# Editing an antibody Fv against an arthropod fibronectin type-III domain-containing protein

Target: MALPYSPTNLRISDVTPTSVYLSWIYDGPIEDLRYFVIQYKAKDSNSNYEEISGVSTHFYTVTKLNPYTEYEFYVLAENHAGRGPPSVPAFMTTGETGD

Starting Fv, numbered sequentially along each chain: VH: QVQLQESGPGLVKPSETLSLTCTVSGGSVESYMVAWGWIRQPPGKGLEWIGSIYHIENTYYNPSLKSRVTISVDTSKNQFSLKMNSMTAADTAVYYCARLPPDIMTSSGRPSEYNIAYWGQGTLVTVSS VL: QSALTQPPSVSGAPGQRVAISCTGSSAYIGRHNPVHWYQQLPRTAPKLLIYGSSNRLSGVPDRFSGSQSGTSASLVITGLQPEDEADYFCQSLDGSTGRFVFGTGTKVTVL

Predicted starting complex, target first:
Amino acid sequence: MALPYSPTNLRISDVTPTSVYLSWIYDGPIEDLRYFVIQYKAKDSNSNYEEISGVSTHFYTVTKLNPYTEYEFYVLAENHAGRGPPSVPAFMTTGETGD
Amino acid sequence: QVQLQESGPGLVKPSETLSLTCTVSGGSVESYMVAWGWIRQPPGKGLEWIGSIYHIENTYYNPSLKSRVTISVDTSKNQFSLKMNSMTAADTAVYYCARLPPDIMTSSGRPSEYNIAYWGQGTLVTVSS
Amino acid sequence: QSALTQPPSVSGAPGQRVAISCTGSSAYIGRHNPVHWYQQLPRTAPKLLIYGSSNRLSGVPDRFSGSQSGTSASLVITGLQPEDEADYFCQSLDGSTGRFVFGTGTKVTVL
């Protein structure tokens, strides 16, 4: 059983001080796919990645981010064999408060 | 071709629990990346999404109903089910089961067979003393 | 109250154009939340017509078209036919919460 494909074209838009909108393309087999997983963290942090699983669309709004903070984001697909390779990372600095 | 059929009682007393089952043929309830959902429609009114389950375990519910709804899968019978507690007259409706497609974008941008929604015929559930 | 609002009814004579709006909050209709449209004939289950705001499902006549702008989506039927008399529902998915939501529904009457 093969692992799922990497998502591609990970893009970030609709940036606010505390949220970003992610979208991506997935060209792998859909019938074997459980869902997508989003992993992210502040770029210069030594903490573990935050994780959002169970994503069943090609888009997602990540919320509760810190203002004026650069984040790195990855998306990967998961099936019964496990998690496939993550996307190329995307980077985005959240907005400043009061703007 | 996927076919869905609701089964269960047509009459439920107030305060009791509704239990409905959807039998799937021509496909598997274990299929990934499709939502197995329950939707209801009061007579003469609109459609209300009750909840969905992805691949036997990953459930999402309408927040207004979440406290009294459970959706589950029986893989041995290729079925998924709805339980709804504390029924009232306001819950009288036609109940549909459905296989709803996820929204997945491919590089081609073309529709895929996973954009097709499959619905059962619906079953009327009346809540009456 | 519903998260997606449609007019309760629209009507037109055969051959005319009717349009059905679907409006909601940015959580359910926005530049990144595509809208799907269903046709429901009397005493039948809904049938998907338009997915992803503007894509006709195979076999759907080209007189049906969909579009989306801002927090509003629209289904247009040109060349209205007697068999188009039905209820029409918009539907969206909020991928961040997993919610499906249906519009309030529009009855199309062919005069």

All structures and binding outcomes here were computed, not measured.

## The heavy-chain loops

The first candidate, VH N58→R/D103→L, was predicted to bind worse than the starting design. N58, in CDR-H2, had grazed target Y35 and G54, while D103, in CDR-H3, hydrogen-bonded to target H58 through its backbone. Leucine keeps those backbone groups, but with no reliable pose, the cause was unclear.

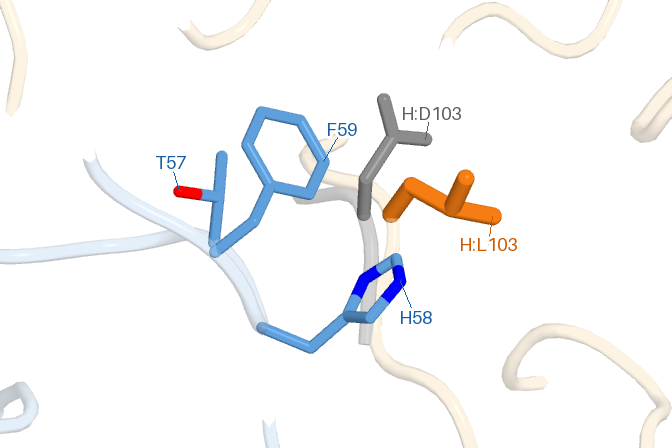
VH D103→L near target T57, H58 and F59, with the old side chain gray, the new one orange and target residues blue. Here and below, any dashes link polar atoms that lie close in one sampled model; some don't hold up in repeat predictions, and the text doesn't count them.

With VH M33→V/T106→P, the modelled complex was less stable and its pose uncertain. M33, in CDR-H1, had rested against target I30, L33, R34 and S56, and T106 had brushed target I25 to D27. Valine may have lacked reach, or proline may have distorted CDR-H3.

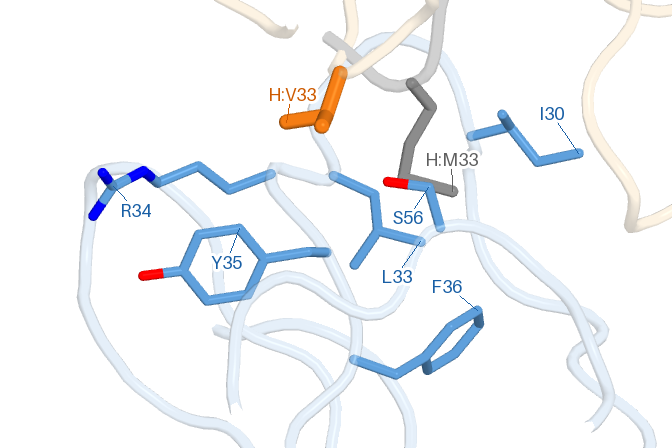
VH M33→V, overlaid on the earlier pose, near target I30, L33, R34 and S56.

VH S107→N/Y114→F gave a much looser predicted binder, with no dependable pose. In CDR-H3, S107 had hydrogen-bonded to target D27, and Y114 had lain against target I30 and E31, hydrogen-bonding to the latter. Both edits removed a hydroxyl suited to an acidic partner.

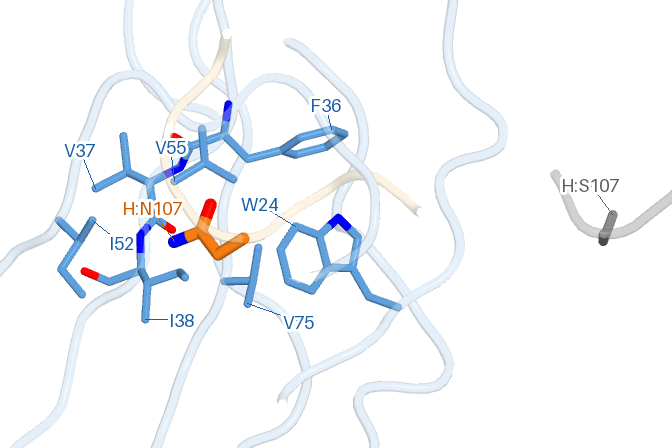
VH S107→N, overlaid on the earlier pose, with target W24, F36, V37 and I38.

The VH Y32→N/M105→S variant looked far worse in prediction and could not be placed confidently. Y32, in CDR-H1, had covered target D32, L33, R34 and H80, hydrogen-bonding to H80. M105 had touched target I25 and H58 and paired backbones with target Y26. Smaller polar residues probably sacrificed packing.

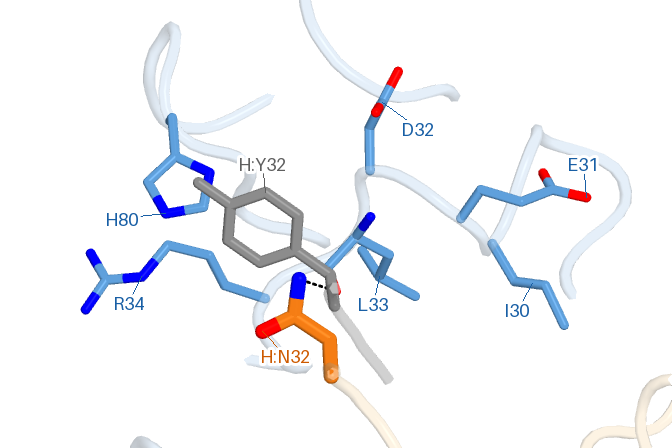
VH Y32→N near target D32, L33, R34 and H80.

With VH Y32→R/VL H32→V, computed stability fell sharply and no clear pose emerged. VL H32, in CDR-L1, had hydrogen-bonded to target D14 and leaned on target Y21. Valine cannot make that side-chain bond, and the new arginine risked repulsion from target R34.

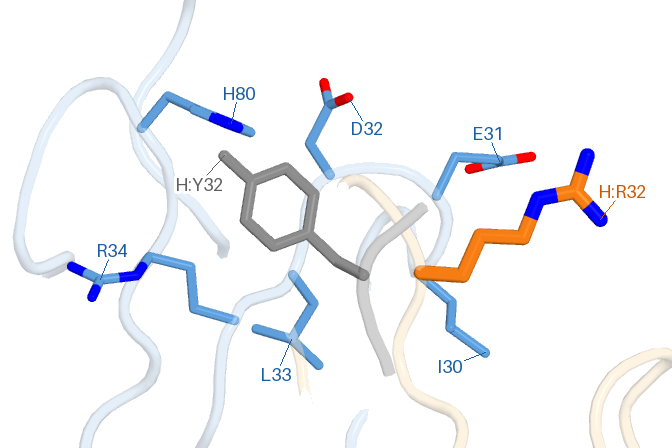
VH Y32→R near target D32, L33, R34 and H80.

VH Y32→K/S107→M was expected to bind much more loosely, and its placement was unresolved. Lysine replaced the ring beside target R34 with a positive charge, while methionine removed the hydroxyl by target D27. Either could have been responsible.

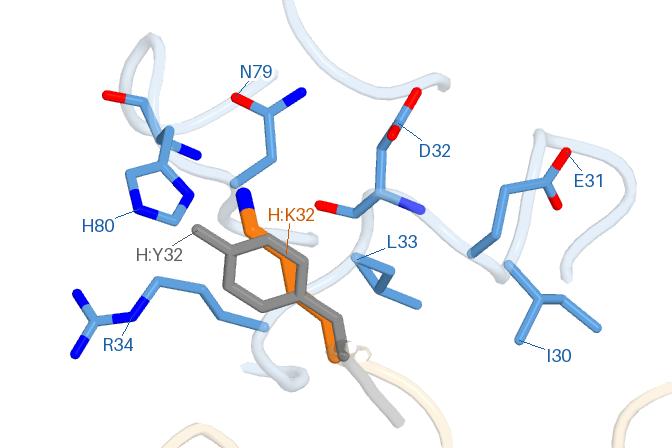
VH Y32→K, overlaid on the earlier pose, near target D32, R34 and H80.

The VH P102→T/I104→V variant was a far worse predicted binder, lacking a trustworthy pose. P102 had met target S56, and I104 had nestled against target I30, F36 and T57. Threonine may have relaxed CDR-H3, or the shorter valine may have underfilled this largely hydrophobic patch.

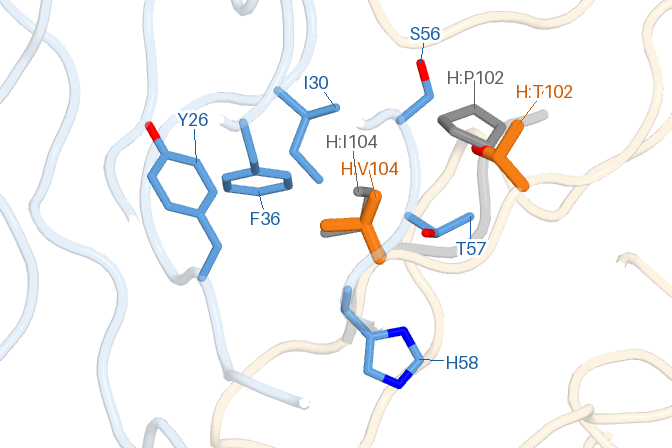
VH P102→T/I104→V near target I30, F36, S56 and T57.

With VH M33→L/M105→R, the modelled complex was far less stable and had no settled geometry. Branched leucine might not have followed methionine's path along target L33 and R34, and arginine brought charge to where M105 had met target I25 and H58.

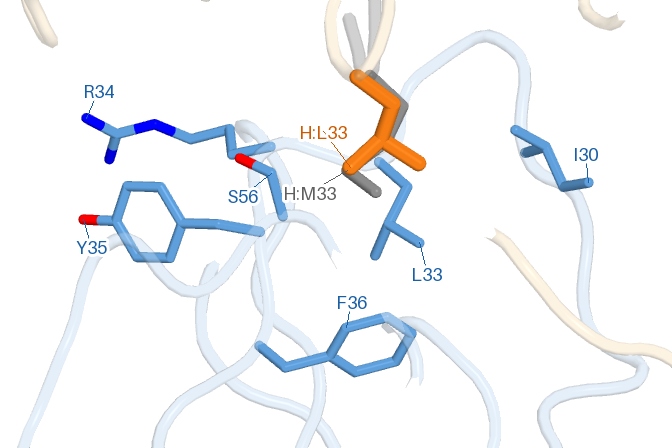
VH M33→L near target I30, L33, R34 and S56.

## CDR-L3 and the heavy-chain contacts

VL L93→E/G95→S gave a tighter predicted binder and became the working design. In CDR-L3, L93 had rested on target T57, and G95 had skimmed target T57, F59 and Y60. Neither replacement kept a steady contact, and the pose moved.

VH Y32 left target D32 and L33 for target Y35, and VH E57 lost its salt bridge to target R34. Meanwhile, VH Y54 reached target T57 and VH Y60 reached target F59. The gain may have come from this reseating, with polar residues suiting a more exposed CDR-L3.

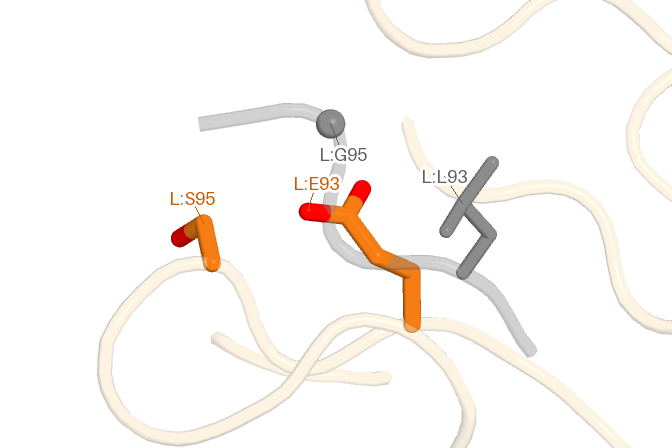
VL L93→E/G95→S, with the old binder overlaid on the new pose and no target residue close enough to draw.

The VH Y32→M/T106→L variant looked far worse than the new working design in prediction, with no reliable pose. Y32 had been lying on target Y35 and G54, where methionine would offer no flat ring. Leucine added bulk at the light contact with target I25 to D27.

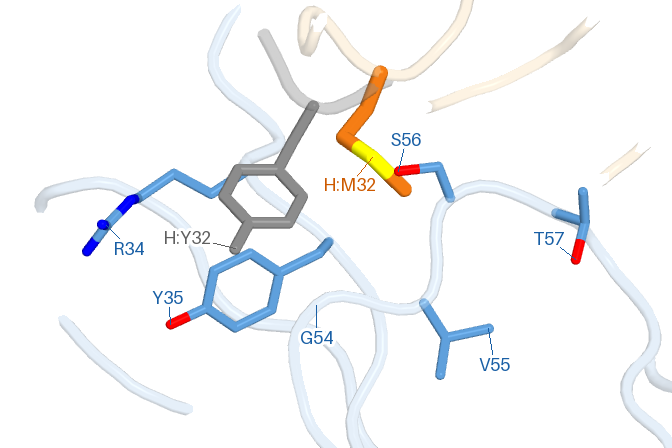
VH Y32→M, overlaid on the earlier pose, near target R34, Y35 and G54.

With VH Y32→I/R110→T, predicted stability dropped steeply and the pose was undetermined. R110, in CDR-H3, had only grazed target H58, so losing the ring against target Y35 was the more obvious suspect, though untested alone.

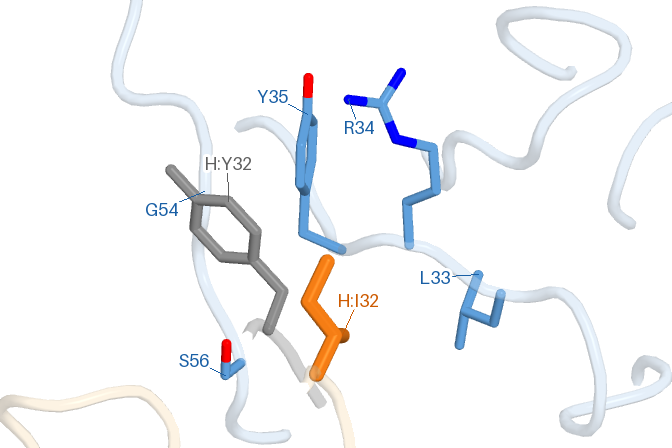
VH Y32→I, overlaid on the earlier pose, near target R34, Y35 and G54.

VH S107→R/VL E93→L was computed to bind much more loosely. Arginine gave up serine's hydrogen bonds to target D27 and only brushed target Y5, D27 and G28, despite its complementary charge. The restored leucine met target F59, and as the pose moved, VL S95 and G98 gained backbone hydrogen bonds to target Y21.

However, VH D103 and M105 lost their backbone pairing with target H58 and Y26, and VH I104 left target Y26. The new light-chain contacts apparently could not compensate for dislodging CDR-H3.

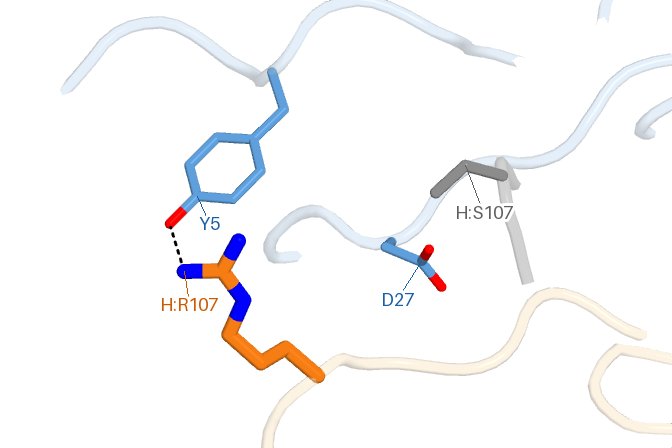
VH S107→R near target Y5 and D27, with the old binder overlaid on the new pose.

## CDR-H2, CDR-H3 and their neighbours

The VH Y54→D/S108→T variant was a better predicted binder and became the working design. In CDR-H2, Y54 had pressed on target S56 and T57, whereas aspartate only grazed S56. Position 108 had no steady contact before or after. VH I56 gained packing on target G54, so removing the ring may have let CDR-H2 settle differently, although neither edit was tested alone.

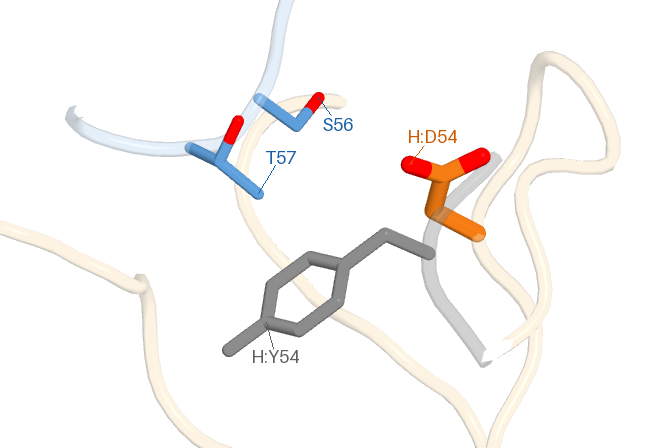
VH Y54→D near target S56 and T57.

With VH Y32→R/P111→L, the modelled complex was far less stable and could not be positioned with confidence. Y32 had by then settled against target R34, where arginine would bring like charges together. P111 had no steady contact but may have shaped CDR-H3.

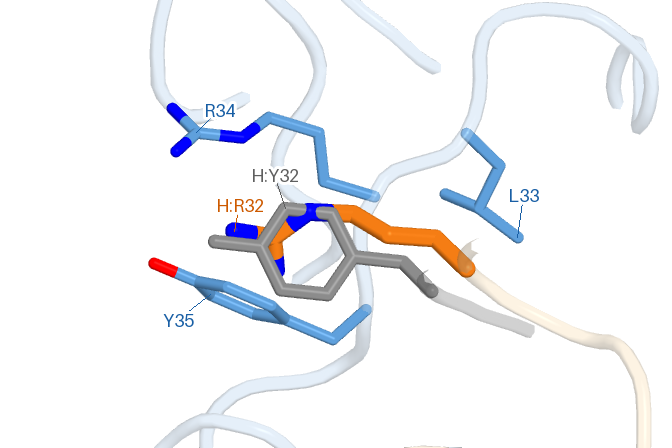
VH Y32→R, overlaid on the earlier pose, near target L33, R34 and Y35.

VH D54→E/Y60→N gave a much looser predicted binder. Glutamate skimmed target S56 as aspartate had, while asparagine lost Y60's light touch on target T57. The pose shifted and VH I56 left target G54, suggesting that these marginal residues helped position CDR-H2.

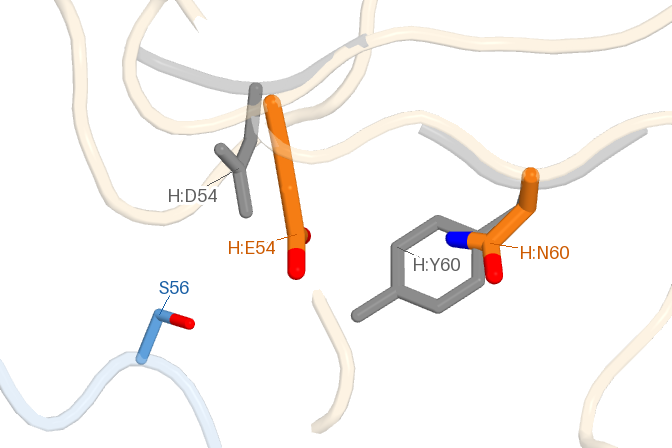
VH D54→E/Y60→N near target S56, with the old binder overlaid on the new pose.

The VH D103→E/S107→D variant looked far worse in prediction and had no dependable pose. D103 had touched target T57 and held target H58 through backbone pairing and further hydrogen bonding, which a longer side chain might disturb. Aspartate at 107 would set a negative charge against target D27.

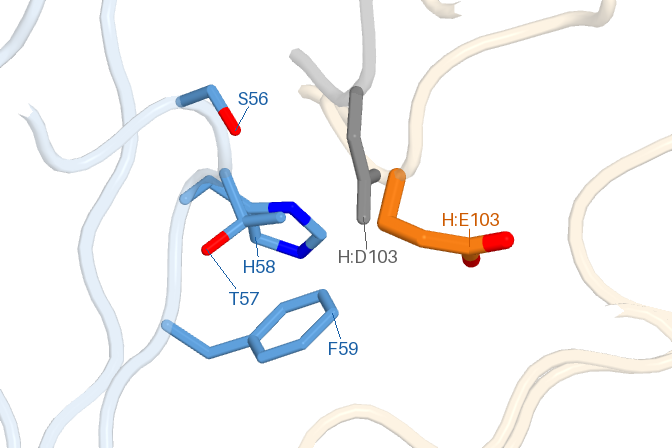
VH D103→E near target S56, T57, H58 and F59.

With VH N58→V/P111→F, the computed complex was far less stable. Neither original residue had a steady contact, yet valine reached target Y60, phenylalanine reached target I30, and VH D103 gained a backbone hydrogen bond to target H58. These added contacts did not explain the loss.

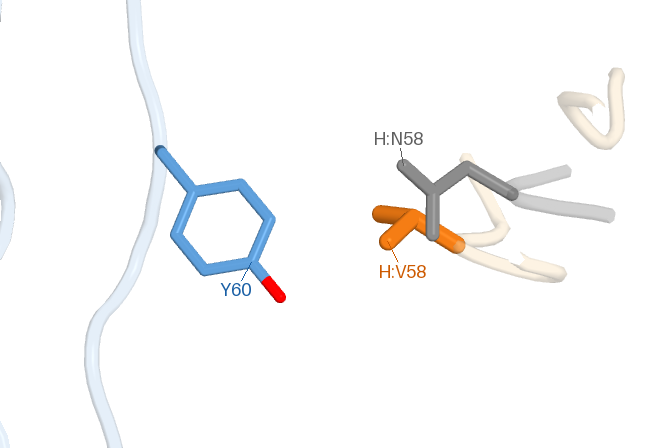
VH N58→V near target Y60.

VH M105→F/VL S95→R was expected to bind much more loosely. Phenylalanine kept methionine's backbone pairing with target Y26 and its packing on target H58, while arginine lost serine's faint touch on that histidine. So small a change in contacts left the cause unclear.

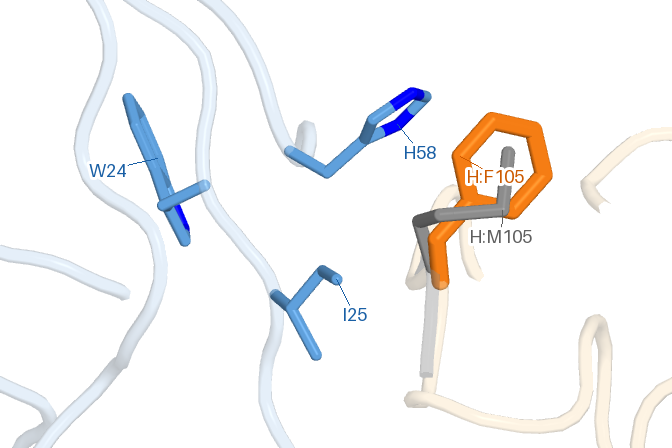
VH M105→F near target W24, I25 and H58.

## The whole interface

The best design carried VH Y54→D/S108→T and VL L93→E/G95→S. It was predicted to bind far better than the start, with moderate confidence in the modelled interface.

Final Fv: VH: QVQLQESGPGLVKPSETLSLTCTVSGGSVESYMVAWGWIRQPPGKGLEWIGSIDHIENTYYNPSLKSRVTISVDTSKNQFSLKMNSMTAADTAVYYCARLPPDIMTSTGRPSEYNIAYWGQGTLVTVSS VL: QSALTQPPSVSGAPGQRVAISCTGSSAYIGRHNPVHWYQQLPRTAPKLLIYGSSNRLSGVPDRFSGSQSGTSASLVITGLQPEDEADYFCQSEDSSTGRFVFGTGTKVTVL

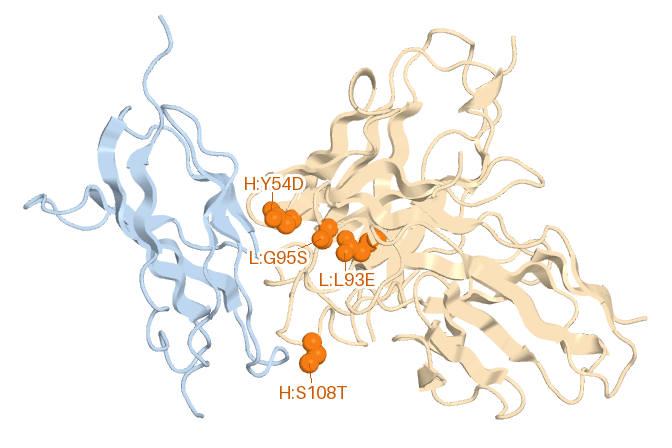
The final complex, with the target pale blue, the binder pale orange and side chains that differ from the start as orange spheres.

Because edits came in pairs, preferences at single positions remain inferences. The predictions favor an intact CDR-H3 along the target's loops, with VH D103 and M105 pairing backbones with target H58 and Y26. They favor a short acid at VH 103, flexible methionine at 105 and a small hydroxyl at 107 for target D27, with VH P102 and I104 supplying nonpolar packing on target I30 and F36.

Beside that loop, they favor tyrosine at VH 32 against target R34, methionine at VH 33 across target L33, R34 and S56, and isoleucine at VH 56 on target G54. At the margins, they favor polar residues that make little contact: VH D54 and T108, and VL E93 and S95.

They disfavor replacing VH Y32, putting bulk or charge at VH 107, removing the CDR-H3 prolines, and adding hydrophobic side chains merely to gain contacts.